# Fitting a helical minibinder to TsaE

How does a small helical protein cover a surface that is partly oily and partly polar? This site on TsaE, a tRNA threonylcarbamoyladenosine biosynthesis protein from a Planctomycetota bacterium, sets hydrophobic side chains beside acidic loops and exposed backbone. A binder has to shield the former from water without stranding polar groups.

Target sequence: MASEARAVFEFFSRGPDQTEALGAALGRLAWAGLVIALEGELGAGKTCFVRGLASGLEIEEPVTSPSFALMHEYKGRLGLLHFDAWMEGRERALLADGGDELLGSDAVCAIEWGERVQAALPEPYLRLLLTHESPTSRRLWFEVVGQGTGSQPVETLLAKLREAPEASQA

Starting minibinder, 85 residues: NEEEELTEEEEEEMYELFYIFFVVFIVIFRRKKRKGSGKSFKEIFKDFMKENKEIFDEHPKLKKEFVKEMEKLEKRYEKRLKKKQ

A model of the two together, with the target as the first chain:
């Protein structure tokens, strides 16, 4: 019986600059339609990583947590759809007009607090779990979620990220 | 009064589910379009509602609000498509 192995990549960040740099490397490699589900406690670096990602997508606007609006679209080389699934009573604001731009743009989707949508999120996607190692350092665990040939583009992306200079851990 | 009103907590849960379904629908829609499925917004939405029928049937106010907002979204999307042609 053939065994299945998920593509994974573990990175230990010493601080926000390294977390952002790795995000930027991913952003340079990204393609329209990539979905990244970010998991981790408050302050674990999710928005820091997304700020890096936006930099790699050549977005010039400041990137902040979308907590107030639950989602925000940024424009760059590719668009970035930045969702916050930590709702805390703010989801009523989502009923405001808009959203048609989300359906037609070439964009990367980044979902902070992705564990809240994980059960319903269609495969494949890239899962990133950030955990504290110390007050300033973090463990970043990347996992491709998906099977077979459908997940291969995300697997290739992760392999390229692993080889990027920003991912070097001597 | 025995009529169905949502408590504040139930209403908050409804909007949380709304947001989850909205995000998931956006992801599904974009993937169907990128794969060249040929399906319209309406067809993709119909399939989505069918796949989640049990949850929507258990939450009729959510279903009503979600369908209403997604119909508005469909209209804006179709208008945007015509403008780009």
């Amino acid at each position: 019986m053939a065994s299945e192995a998920r593509a994974v990549f573990e990175f230990f960040s010493r601080g926000p600059d390294q977390t952002e740099a790795l995000g930027a490397a991913l952003g340079r490699l990204a393609w329209a339609g990539l979905v990244i589900a970010l998991e981790g406690e408050l302050g674990a670096g999710k928005t820091c990583f997304v700020r890096g990602l936006a930099s790699g997508l050549e977005i010039e606007e400041p990137v902040t947590s979308p907590s107030f609006a639950l989602m925000h679209e940024y424009k760059g080389r590719l668009g970035l759809l930045h969702f916050d699934a930590w709702m805390e009573g703010r989801e009523r604001a989502l009923l405001a007009d808009g959203g048609d731009e989300l359906l037609g743009s070439d964009a990367v989707c980044a979902i902070e607090w992705g564990e809240r949508v994980q059960a319903a999120l269609p495969e494949p996607y890239l899962r990133l779990l950030l955990t504290h190692e110390s007050p300033t350092s973090r463990r970043l665990w990347f996992e491709v979620v998906g099977q077979g040939t459908g997940s291969q583009p995300v697997e290739t992306l992760l392999a390229k990220l692993r080889e990027a200079p920003e991912a070097s851990q001597a | 009064n025995e009529e169905e009103e949502l408590t504040e907590e139930e209403e908050e849960e409804m909007y949380e589910l709304f947001y989850i379904f909205f995000v998931v629908f956006i992801v599904i829609f974009r993937r169907k379009k990128r794969k060249g499925s040929g399906k319209s917004f309406k067809e993709i939405f119909k399939d989505f509602m069918k796949e989640n029928k049990e949850i929507f049937d258990e939450h009729p106010k959510l279903k009503k609000e979600f369908v209403k907002e997604m119909e508005k979204l469909e209209k804006r999307y179709e208008k945007r498509l015509k403008k780009k042609q």

All structures and outcomes here are computed, not measured, with each effect coming from a comparison of predicted interfaces. Substitutions are always in the binder, and each variant is judged against its parent, the best design so far.

## 1. Positions 27, 28 and 34

Does a variant with aspartate in place of Val27, threonine in place of Ile28 and tyrosine in place of Arg34 outperform the parent? No, it is predicted to underperform badly, and it has no reliable pose. The parent's Val27 nestles against target Val35, Leu121 and Pro122, so burying a charge there is a plausible cause, though the other substitutions may contribute.

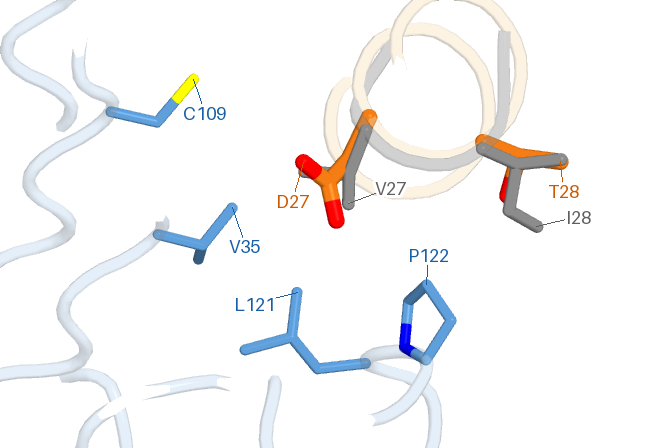
Aspartate 27 and threonine 28 laid onto the parent's pose near target Val35 and Pro122, with old side chains gray, new ones orange and target residues blue. Only one of the repeated predictions is pictured each time, with dashes for its possible hydrogen bonds; only those that persist from model to model count as bonds in the text.

## 2. Positions 11, 22 and 30

Do asparagine in place of Glu11, aspartate in place of Phe22 and leucine in place of Arg30 improve recognition of the target? No, predicted recognition worsens sharply, and the binder cannot be placed with confidence. In the parent, Glu11 pairs with target Arg92, Arg30 hydrogen-bonds to target backbone, and Phe22 lies against target Met71, Leu94 and Leu102. Aspartate probably suits that greasy patch poorly, but its effect is not isolated.

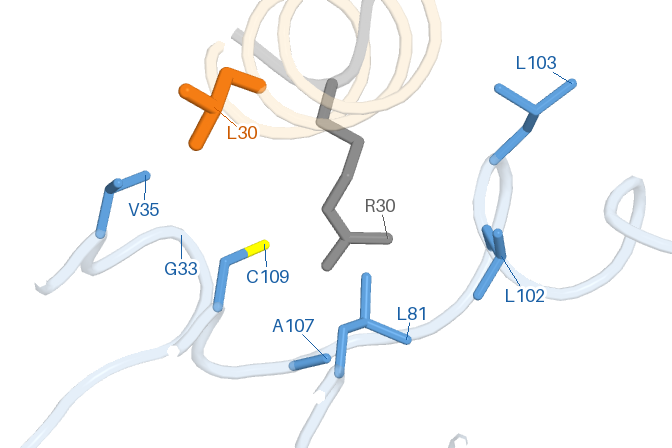
Leucine in place of Arg30, laid onto the parent's pose near target Leu81 and Leu102.

## 3. Position 31

Does glutamine in place of Arg31 reduce binding? Yes, it reduces predicted binding. Arginine hydrogen-bonds to the backbone of target Pro122, Glu123 and Pro124, whereas glutamine keeps only the bond to Glu123. This loop appears to reward arginine's reach and multiple hydrogen-bond donors.

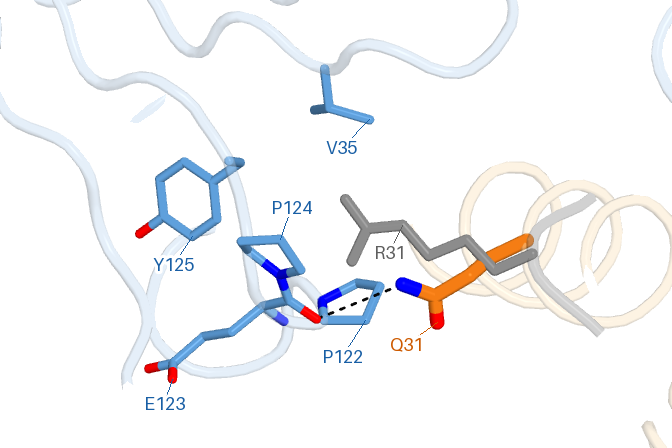
Glutamine in place of Arg31, beside target Pro122, Glu123 and Pro124.

## 4. Positions 27, 30 and 76

Where does a variant with methionine in place of Val27, lysine in place of Arg30 and valine in place of Arg76 land? Far below the parent in the prediction. Methionine may crowd the space valine fills beside target Leu121, but without a trustworthy pose that remains a guess.

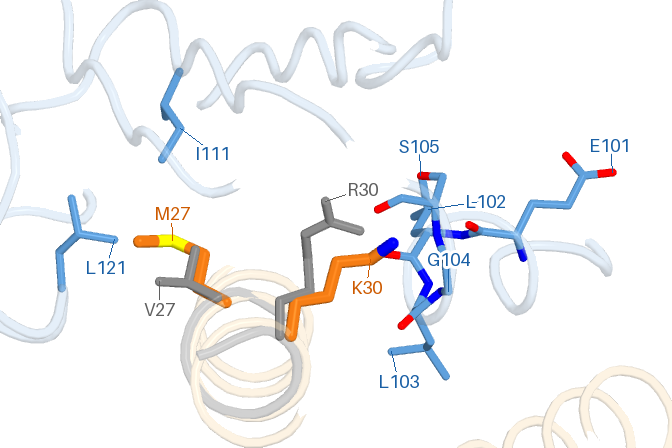
Lysine 30 and methionine 27 laid onto the parent's pose near target Leu102, Ser105 and Leu121.

## 5. Position 15

What does phenylalanine in place of Tyr15 do to affinity? Nothing meaningful; predicted affinity holds steady, and the parent stays. The ring keeps target Arg92 as a neighbor and exchanges Glu91 and Leu95 for Leu70 and Met87, suggesting that the hydroxyl adds little.

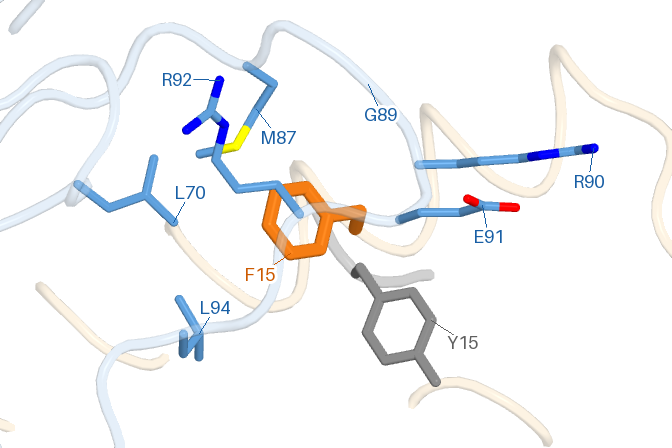
Phenylalanine in place of Tyr15, near target Leu70, Met87 and Arg92.

## 6. Positions 28, 30 and 73

Does a variant with leucine in place of Ile28, tyrosine in place of Arg30 and asparagine in place of Leu73 outperform the parent? No, it is predicted to underperform. In a shifted pose, Leu28 still meets target Pro122, and Tyr30 spreads along target Leu102 to Ser105. Asn73, however, gives up leucine's contact with target Gly99, Asp100 and Leu103, which may outweigh those gains.

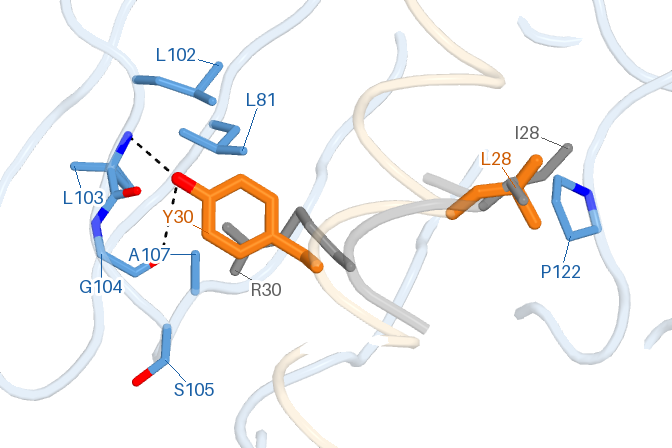
Tyrosine 30 and leucine 28 in the binder, with target Leu81, Leu103 and Pro122.

## 7. Position 30

Does methionine in place of Arg30 confer improved recognition? No, predicted recognition is unaffected, and the substitution is not kept. Hydrogen bonds to the backbone of target Leu102 and Ser105 disappear, while methionine rests against target Leu81, Ala107 and Cys109. Nonpolar contact seems a fair exchange here.

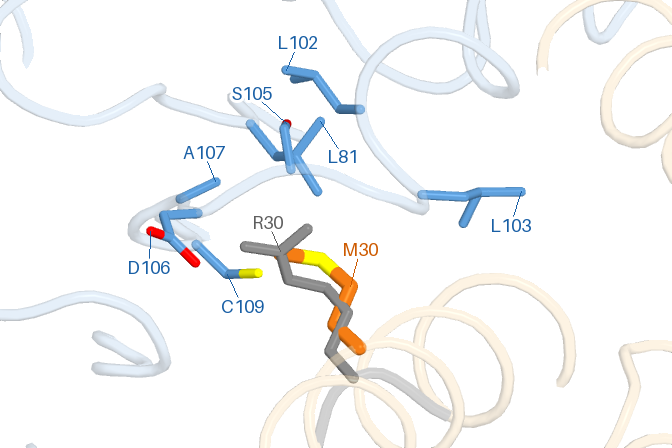
Methionine in place of Arg30, near target Leu81, Ala107 and Cys109.

## 8. Positions 65, 73 and 76

Do tyrosine in place of Glu65, lysine in place of Leu73 and asparagine in place of Arg76 reduce binding? No, predicted binding holds, and the parent stays. The salt bridge from position 76 to target Asp100 goes, but Lys73 hydrogen-bonds to the backbone of target Leu95 and Gly98, perhaps compensating. Tyr65 finds no lasting partner.

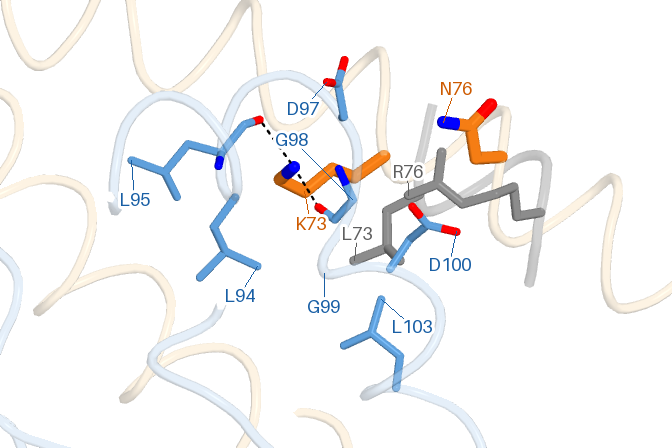
Lysine 73 and asparagine 76 in the binder, near target Leu95, Gly98 and Asp100.

## 9. Position 18

Where does a variant with tryptophan in place of Phe18 land? It is predicted to be on par with the parent, which is retained. Phenylalanine touches target Leu95, while the larger ring makes no consistent contact. Binder Phe22 picks up Leu95 instead, possibly cushioning the loss.

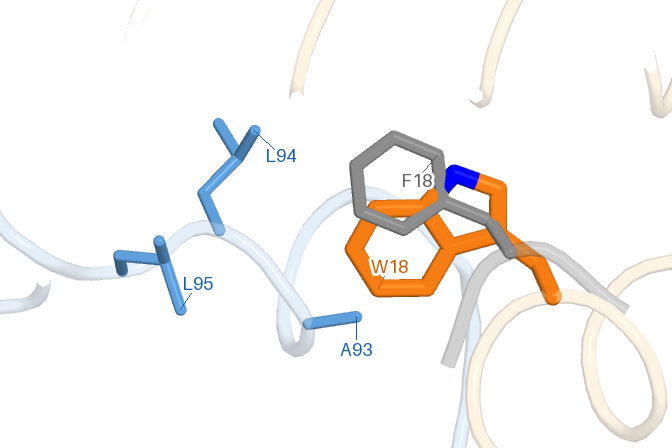
Tryptophan in place of Phe18, near target Leu94 and Leu95.

## 10. Position 76

What does tyrosine in place of Arg76 do to affinity? It raises predicted affinity, and this variant becomes the parent. The local contacts do not explain why: arginine's salt bridge to target Asp100 and hydrogen bond to Gly98 vanish, and tyrosine forms nothing stable. The benefit may be indirect, as binder Phe22 now reaches target Leu70 and binder Val23 reaches target Val117.

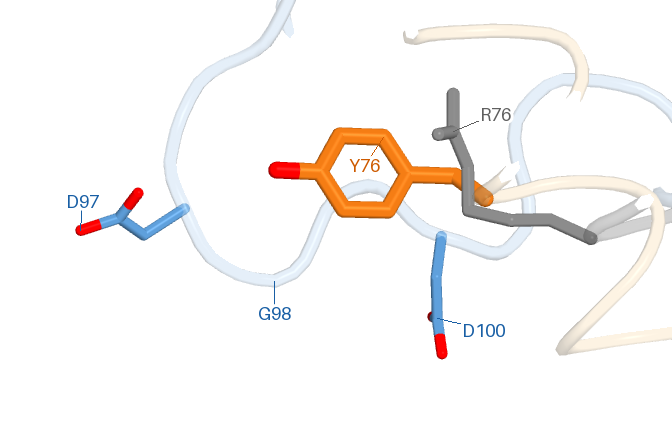
Tyrosine in place of Arg76, near target Asp97, Gly98 and Asp100.

## 11. Positions 18, 19 and 31

Does a variant with tyrosine in place of Phe18, phenylalanine in place of Tyr19 and histidine in place of Arg31 outperform the parent? No, it is predicted to underperform by a wide margin. Phe19 cannot make tyrosine's hydrogen bond to the backbone of target Glu112, and His31 loses arginine's bonds along target Pro122 to Pro124. The latter echoes variant 3, although Tyr18 also loses touch with target Leu70.

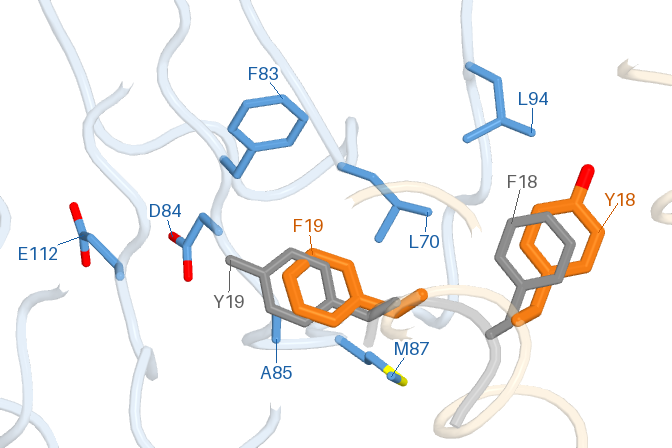
Phenylalanine 19 and tyrosine 18 in the binder, near target Leu70, Phe83 and Glu112.

## 12. Positions 23, 30 and 69

Do isoleucine in place of Val23, valine in place of Arg30 and arginine in place of Glu69 improve recognition? Yes, predicted recognition improves, and all three are carried forward. Ile23 brings more bulk to the same target residues, Phe83, Ile111 and Val117. Arg69 forms a salt bridge with target Glu101, while Val30 only grazes the loop that arginine bonded to. The pose also shifts, with binder Tyr19 regaining backbone bonds to target Leu70 and Asp84. Fuller packing and better charge matching may both help, but no single substitution can be credited.

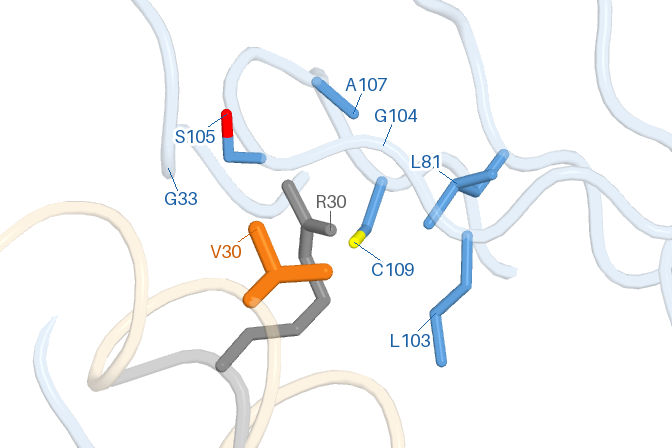
Valine in place of Arg30, near target Leu81, Ser105 and Ala107.

## 13. Positions 12, 22 and 33

Do glutamine in place of Glu12, tyrosine in place of Phe22 and proline in place of Lys33 reduce binding? Yes, predicted binding falls steeply. The pose moves, and Tyr22 keeps target Leu70 but loses Met71 and Phe83. Positions 12 and 33 let go of target Trp86 and Ser105, respectively. A hydroxyl in an oily patch and a proline within a helix are both plausible liabilities.

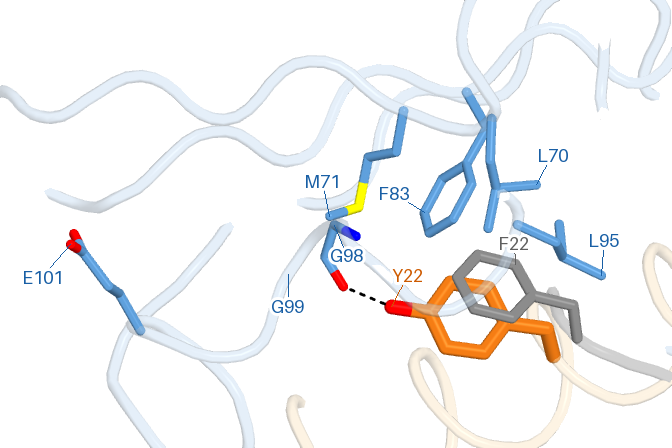
Tyrosine in place of Phe22, near target Leu70, Met71 and Phe83.

## 14. Positions 29, 31 and 69

Where does a variant with glutamine in place of Phe29, tyrosine in place of Arg31 and lysine in place of Arg69 land? Far below the parent in the prediction, with no dependable pose. The parent's Phe29 has no regular contact, and lysine preserves the charge at 69. Suspicion therefore falls mainly on losing Arg31's backbone bonds to target Gly33 and Pro122 to Pro124.

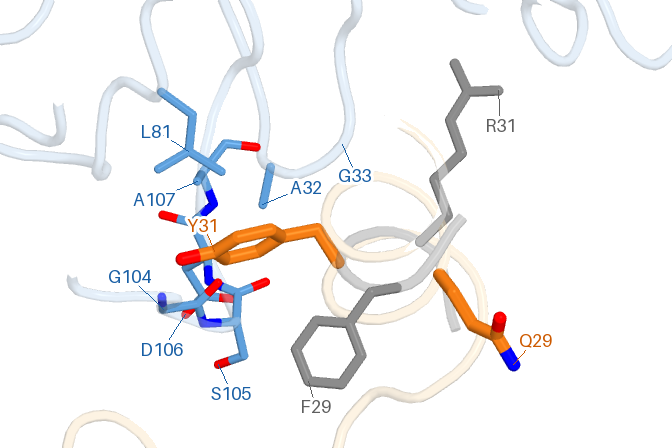
Tyrosine 31 and glutamine 29 laid onto the parent's pose near target Ala32, Gly33 and Ser105.

## 15. Positions 15, 31 and 72

What do phenylalanine in place of Tyr15, lysine in place of Arg31 and glutamate in place of Lys72 do to affinity? They lower predicted affinity greatly. Of arginine's backbone bonds, Lys31 retains only the one to target Pro124. Phe15 loses target Trp86 but is neutral in variant 5, and position 72 makes no steady contact either way. Positive charge alone therefore seems insufficient at 31.

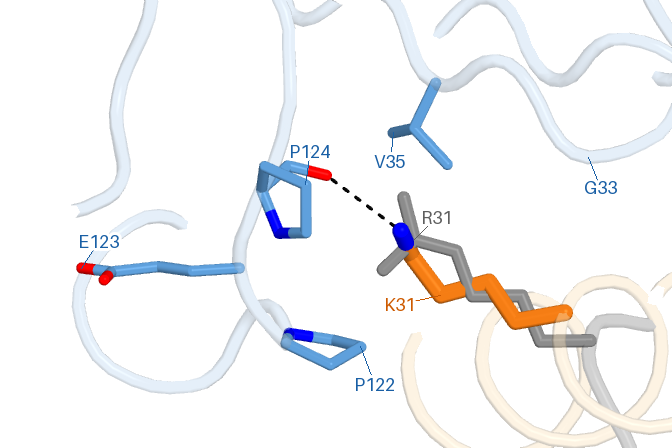
Lysine in place of Arg31, near target Gly33, Pro122 and Pro124.

## 16. Positions 19, 76 and 80

Does a variant with phenylalanine in place of Tyr19, tryptophan in place of Tyr76 and lysine in place of Arg80 outperform the parent? No, it is predicted to underperform. Phe19 still lies against the target but forfeits hydrogen bonds to its backbone at Leu70 and Asp84. The missing hydroxyl may be responsible, though Trp76 and Lys80 also change partners, both moving to the loop around target Glu101.

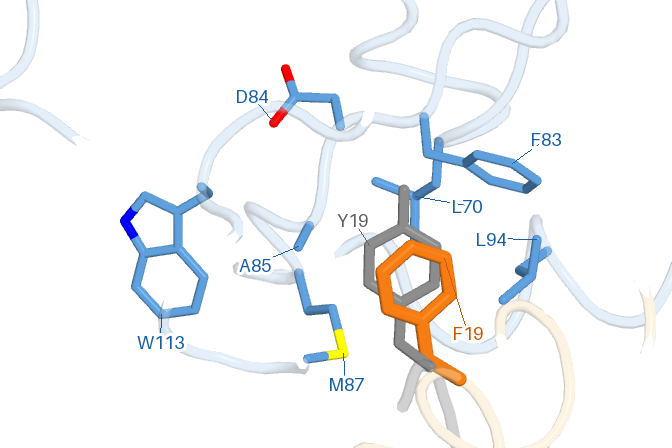
Phenylalanine in place of Tyr19, near target Leu70, Asp84 and Met87.

## 17. Positions 34, 76 and 82

Do alanine in place of Arg34, lysine in place of Tyr76 and alanine in place of Lys82 improve recognition? Yes, predicted recognition improves, and this variant becomes the parent. Tyr76, which by now leans on target Asp97 and Gly99, gives way to a lysine that bonds to the backbone of target Gly98. Binder Arg69 switches from target Glu101 to Asp100, and binder Arg80 takes over Glu101. Ala34 keeps contact with target Ala32, while position 82 stays uninvolved. Better pairing with the acidic loop may explain the gain, but the substitutions are not tested separately.

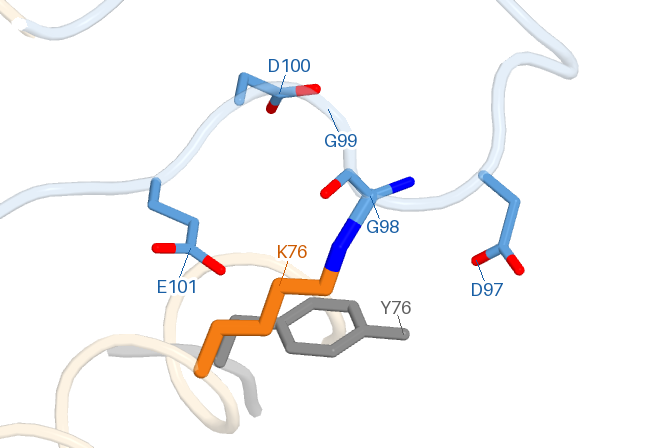
Lysine in place of Tyr76, near target Gly98, Asp100 and Glu101.

## 18. Position 80

Does lysine in place of Arg80 reduce binding? No, predicted binding holds, and the parent stays. Lysine remains against target Leu103 but drops the salt bridges to target Glu73 and Glu101, suggesting that these contribute little overall.

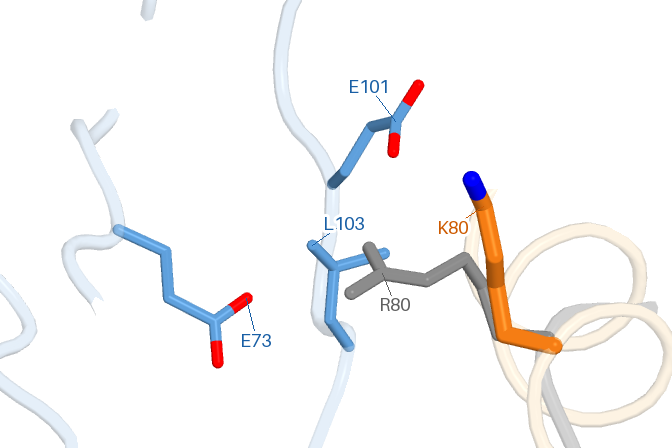
Lysine in place of Arg80, near target Glu73, Glu101 and Leu103.

## Which design comes out ahead?

Variant 17 is the best, with a confidently modelled interface and far better predicted binding than the start. It differs from the starting binder in having Ile23, Val30, Ala34, Arg69, Lys76 and Ala82.

Final sequence: NEEEELTEEEEEEMYELFYIFFIVFIVIFVRKKAKGSGKSFKEIFKDFMKENKEIFDEHPKLKKEFVKRMEKLEKKYEKRLAKKQ

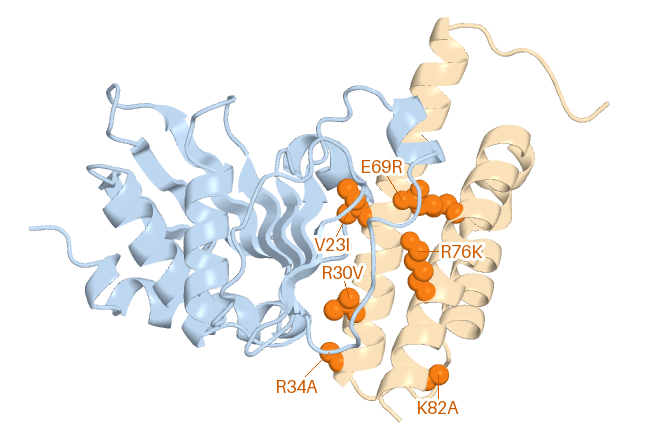
The final complex, with the target pale blue, the binder pale orange and side chains that differ from the start as orange spheres.

## What does this target want from a binder?

The predictions favor a hydrophobic face on the binder's first helix. Phe22 covers target Leu70, Met71 and Phe83, Ile23 meets target Phe83 and Ile111, and the compact Val27 fits among target Val35, Cys109 and Pro122. Flanking this face, they favor two side chains that hydrogen-bond to target backbone, Tyr19 and Arg31. The case for Arg31 is firmer, since every variant replacing it fares worse, including one that changes nothing else.

Positions 15, 18 and 30 tolerate some variety. The favored design sets basic residues at 69, 76 and 80 against the target's acidic loop, although individual salt bridges can be dispensable.

The predictions argue against replacing Arg31 even with lysine. Less certainly, because these substitutions come with others, they also disfavor removing the hydroxyl of Tyr19, adding polarity at 22, adding charge or length at 27, and putting proline into the interface helix.